# A minibinder for a Chitinophaga thiol-disulfide isomerase or thioredoxin

Target sequence: MKFFLFIALAVIWPARSPFAQDLQPAKPHRLSVGDTVPDISFFLWPESKPTQLSDFSGQLVILDFWATWCNSCIRMFPKADSLQKQFSGQVQFLLVNSCRPTQDSTPQLQKFFRRWQDTKGQPFPLATATNDTTAFKLFPHIYIPHYVWISADRRVLGITSAEAVTTSNIQKALNGHILQEPIKGDRYDKDY

Starting minibinder: MIEIEITVKQKQTDKQKDDLPFKLARALGAEVLPVDRGDPTKLNIRLMAPDGELIIIFVAFPR

Nothing here comes from an assay: all structures and effects on binding are computed predictions.

## The Pro50 loop and helix 1

How should the Pro50Val variant rank for binding against the parent, meaning the best design so far?

Result: Below the parent, by prediction. Neither proline nor valine at this binder loop position keeps steady contact with the target. Elsewhere, binder Lys15 comes near the like-charged target Lys190, and binder Asp18 loses its backbone hydrogen bond to target Tyr143. Proline's rigidity may help hold the binder in shape.

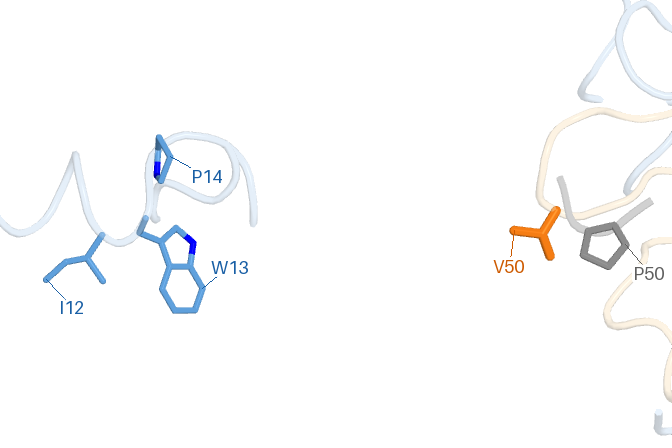
Pro50Val near target Ile12, Trp13 and Pro14, with the old side chain gray, the new one orange and target residues blue. Dashes in these pictures mark polar contacts in a single prediction; the text follows the consensus of the predictions, so the two can differ.

If you try Pro21Trp, what would you anticipate for binding?

Result: A predicted decline. Pro21, in binder helix 1, has no lasting target contact, whereas tryptophan rests against target Ile142 and Tyr143 and hydrogen-bonds to the latter. Other contacts appear too, but the backbone bond from binder Asp18 to Tyr143 disappears. The bulky ring may disturb how the helix sits.

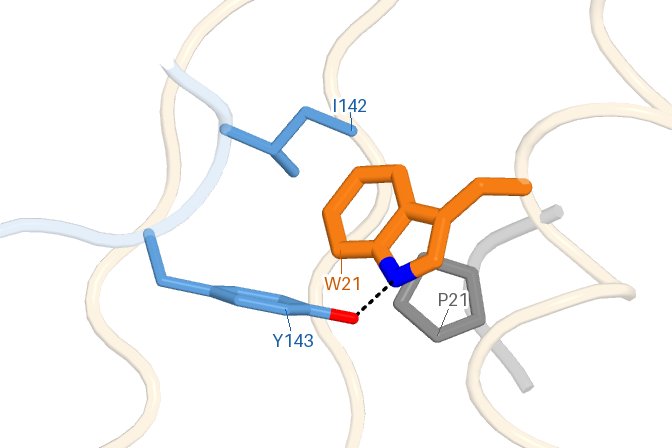
Pro21Trp beside target Ile142 and Tyr143.

## Strands 3 and 1

Assume Arg46Ile is introduced. Is binding predicted to drop?

Result: Yes, and steeply. From binder strand 3, Arg46 lies against target Trp69 and hydrogen-bonds to the backbone of target Thr102. Isoleucine only grazes Trp69, and binder Arg37 loses its backbone pairing with target Ile144. A short, branched side chain probably lacks the reach to cover the tryptophan ring.

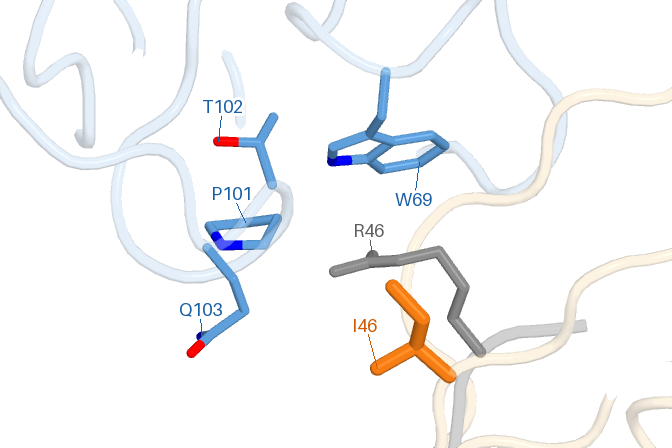
Arg46Ile with target Trp69, Pro101, Thr102 and Gln103.

Does Arg46Val make this a weaker binder?

Result: Yes, it is predicted to be much weaker. The variant cannot be placed on the target with confidence, so its contacts are unknown. Valine is shorter still than isoleucine, which fits the idea that this position needs arginine's reach toward target Trp69.

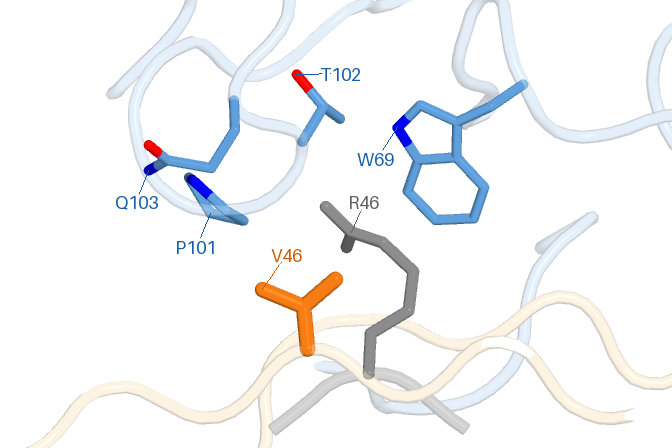
Arg46Val with target Trp69, Pro101, Thr102 and Gln103.

Would you expect Met48Ala to destabilize the complex?

Result: No, predicted stability stays about the same. Met48, also on binder strand 3, leans on target Gln103. Alanine gives up that contact, while binder Pro21 picks one up with target Tyr143. The methionine contact appears dispensable, and the parent is kept.

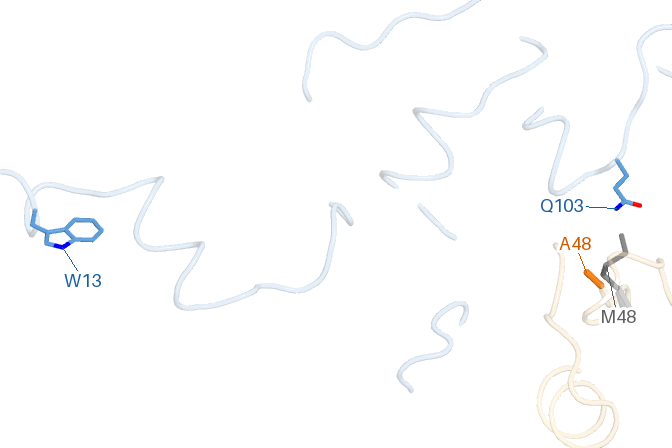
Met48Ala near target Trp13 and Gln103.

Where should Ile2Thr rank against the parent?

Result: Above it, by prediction, so Thr2 is carried forward in the new parent. Position 2, on binder strand 1, has no steady target contact with either side chain, so contacts do not explain the gain. Threonine keeps the branched shape that suits strands while being more polar, which might benefit the binder itself.

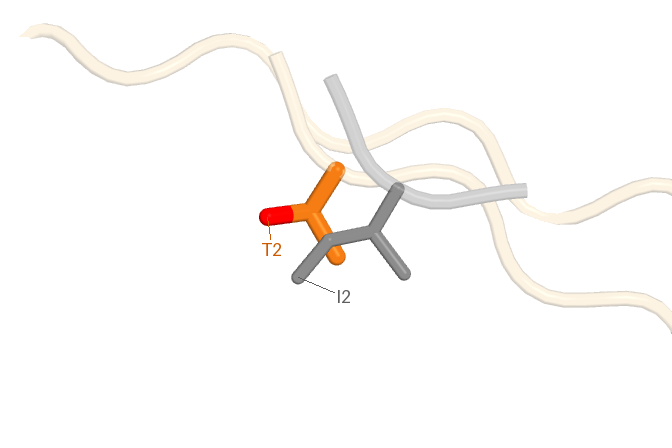
Ile2Thr, with no target residue close enough to be drawn.

## Strand 2, its adjoining loop and helix 1

What would you anticipate from Arg37Leu + Asp39Glu, both in the binder loop after strand 2?

Result: A decline in predicted binding. Leucine still sits against target Tyr143, as Arg37 does, but the backbone pairing with target Ile144 is lost. Glu39 gives up Asp39's slight touch on target Ser72, and binder Asp18 loses its hold on Tyr143. The loop may be seated less well, though neither substitution can be blamed alone.

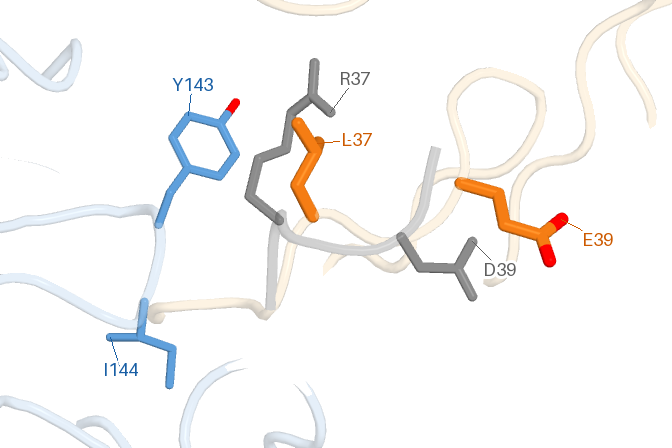
Arg37Leu + Asp39Glu near target Tyr143 and Ile144.

Suppose Leu33Ile is introduced. Is binding predicted to fall?

Result: Yes, by a large margin. Leu33, on binder strand 2, brushes target Arg100, Pro101, Gln103 and Ile142, while isoleucine settles against Pro101. That modest change does not account for so large a loss. Branching closer to the backbone may fit poorly in this stretch of strand.

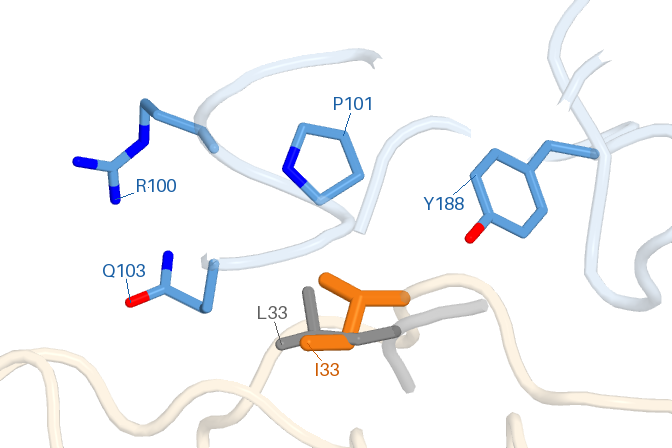
Leu33Ile among target Arg100, Pro101, Gln103 and Tyr188.

Might Asp19Ser weaken the binder?

Result: Yes, the modelled binding is far weaker. Asp19, in binder helix 1, forms a salt bridge with target Arg187. Uncharged serine finds no stable partner, and the binder shifts on the target. The charge pair plausibly helps position the helix in this parent.

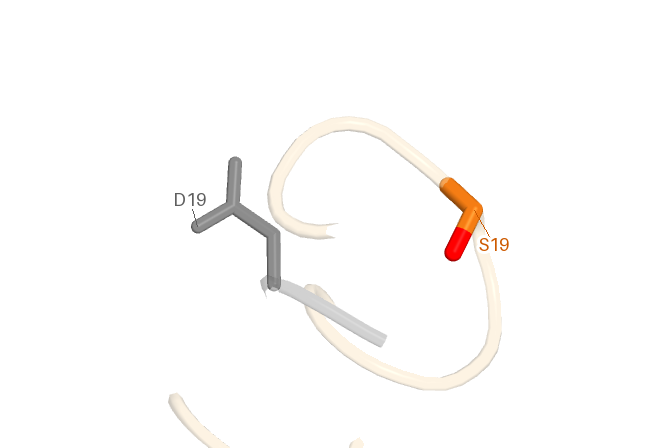
Asp19Ser, with the old binder laid onto the new pose and no target residue near enough to be drawn.

Is Glu31Ser likely to destabilize the complex?

Result: No, its computed stability is roughly unchanged. Serine removes the salt bridge between Glu31, on binder strand 2, and target Arg100, and binder Pro34 loses contact with target Phe136. This bridge seems to add little, perhaps because water competes well for both charges.

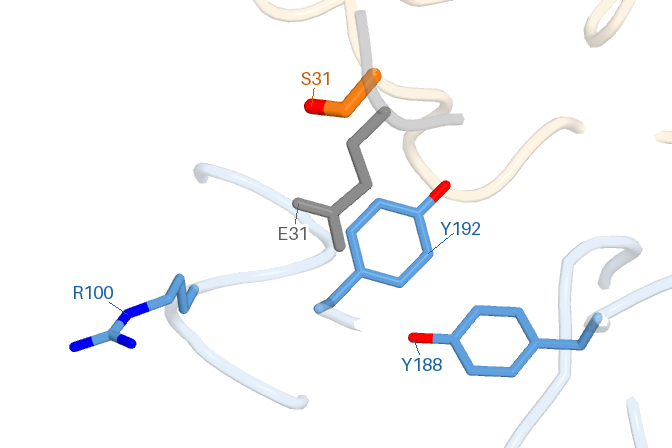
Glu31Ser near target Arg100, Tyr188 and Tyr192.

How should Asp36Tyr rank against the parent?

Result: Far below it in predicted binding. Asp36, on binder strand 2, nestles against target Cys70 and hydrogen-bonds to the backbone of Asn71 and Ser72 and to the Ser72 side chain. With tyrosine, no reliable binding arrangement emerges. A small carboxylate suits the exposed backbone NH groups at the start of a helix, and a large neutral ring probably cannot fit there or replace those bonds.

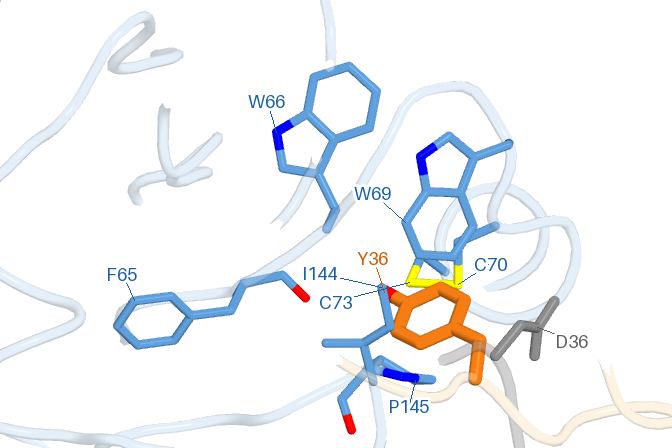
Asp36Tyr, with the variant laid onto the earlier design's pose, near target Trp69, Cys70, Cys73, Ile144 and Pro145.

If you try Glu31Thr, what should happen to binding?

Result: Essentially no change is predicted. As with serine, the salt bridge to target Arg100 goes, along with the contact between binder Pro34 and target Phe136, while binder Pro21 now meets target Tyr143. This supports the view that position 31 does not need a negative charge. The parent keeps Glu31.

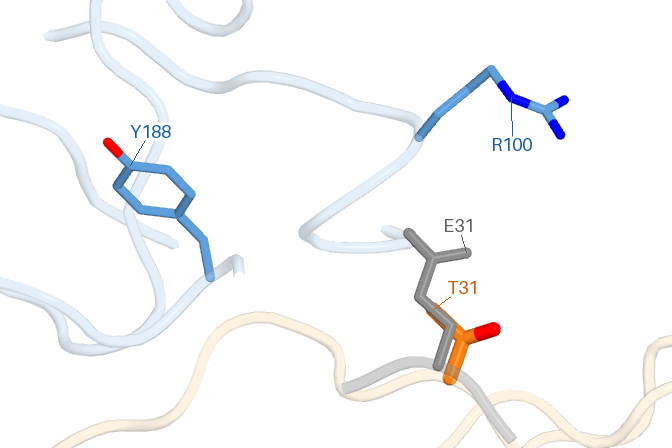
Glu31Thr near target Arg100 and Tyr188.

With Gly38Tyr in place, is binding predicted to drop?

Result: Yes, it is predicted to fall. The backbone of Gly38, in the binder loop, hydrogen-bonds to target Ser72, whereas tyrosine only skims Ser72 and Arg75. Binder Asp18 and Arg37 form new hydrogen bonds to target Tyr143 but lose their backbone bonds to Tyr143 and Ile144, respectively. Glycine may allow a close approach that a bulky residue prevents.

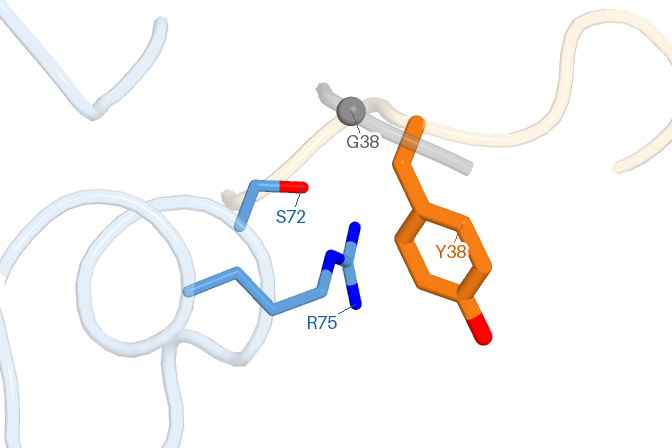
Gly38Tyr beside target Ser72 and Arg75.

Does Glu31Lys + Pro34Ile, both on strand 2, make a weaker binder?

Result: No, it is predicted to be much stronger, and both substitutions join the parent. Lys31 exchanges the salt bridge with target Arg100 for a faint touch on target Tyr192. Where Pro34 meets target Pro101 and Phe136, Ile34 fits among Trp69, Pro101, Thr102 and Ile144, a largely nonpolar patch that suits a branched hydrocarbon side chain.

Binder Asp39 also gains a salt bridge with target Arg75, and binder Asn44 reaches Trp69. Binder Arg46 loses its hydrogen bond to Thr102, so that bond appears inessential here. Fuller packing is a plausible reason for the gain, but neither substitution is tested alone, so the credit belongs to the pair.

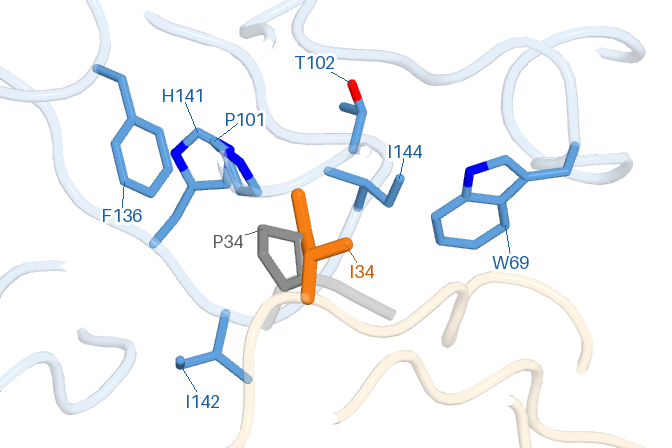
Pro34Ile among target Trp69, Pro101, Thr102, Phe136 and Ile144.

Would you expect Asp39Asn to destabilize the complex?

Result: No, predicted stability is about level, and the parent stands. In the binder loop, neutral asparagine gives up Asp39's salt bridge with target Arg75 and makes a backbone hydrogen bond to target Ser72. Either the new bond compensates or the bridge contributes little.

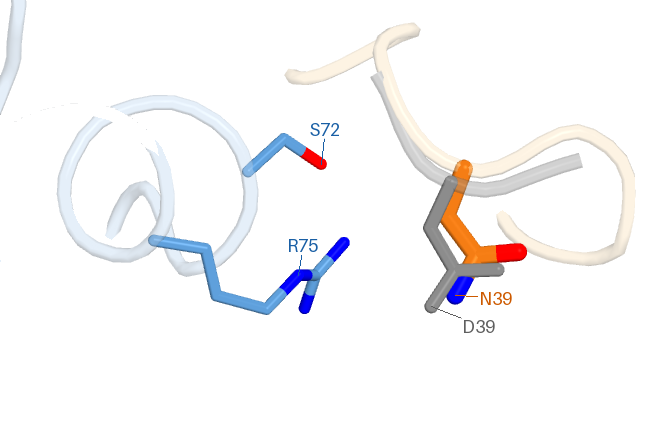
Asp39Asn beside target Ser72 and Arg75.

## What the predictions favor for this target

The best design carries Ile2Thr + Glu31Lys + Pro34Ile. It is predicted to bind far better than the starting minibinder, and its interface is modelled with confidence.

Final sequence: MTEIEITVKQKQTDKQKDDLPFKLARALGAKVLIVDRGDPTKLNIRLMAPDGELIIIFVAFPR

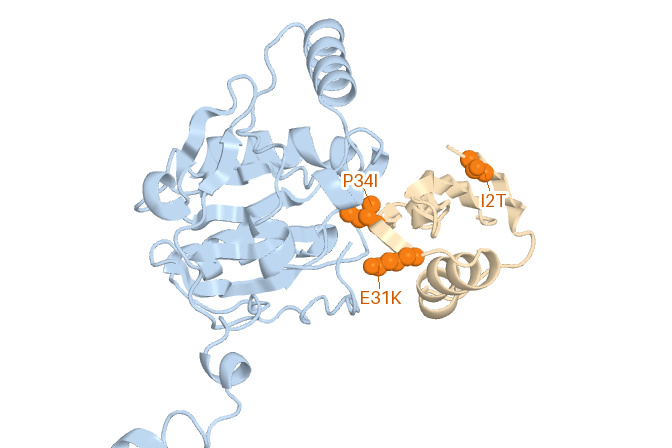
The whole final complex, with the target pale blue, the binder pale orange and the side chains that differ from the start as orange spheres.

The predictions favor a binder whose strand 2 and following loop run along target residues 142 to 144. Binder Val35 pairs backbone to backbone with Ile142 and Ile144, and binder Arg37 with Ile144. Around that pairing, binder Phe22 and Val32 supply nonpolar cover for Ile142, and binder Asp18 holds Tyr143. Several variants predicted to bind less well lose the backbone bond at Asp18 or Arg37, even while adding contacts elsewhere.

Near target Cys70, Asn71 and Ser72, the preference is for a small hydrogen-bond acceptor, aspartate, at binder position 36 and for glycine at 38. Around target Trp69 and Pro101, it is for a long arginine at binder position 46, leucine at 33, and isoleucine at 34, tested only alongside Lys31. Threonine is favored over isoleucine at position 2, away from the interface.

Salt bridges differ in their predicted value. Those from binder positions 31 and 39 can go at little cost, as can the packing of Met48. Asp19 is worth keeping because serine there is heavily penalized, although its bridge to target Arg187 is not among the final design's main contacts.

The predictions argue against bulky aromatic residues at binder positions 21, 36 and 38, short branched side chains at 46, isoleucine at 33, valine at 50, and the Arg37Leu + Asp39Glu pair.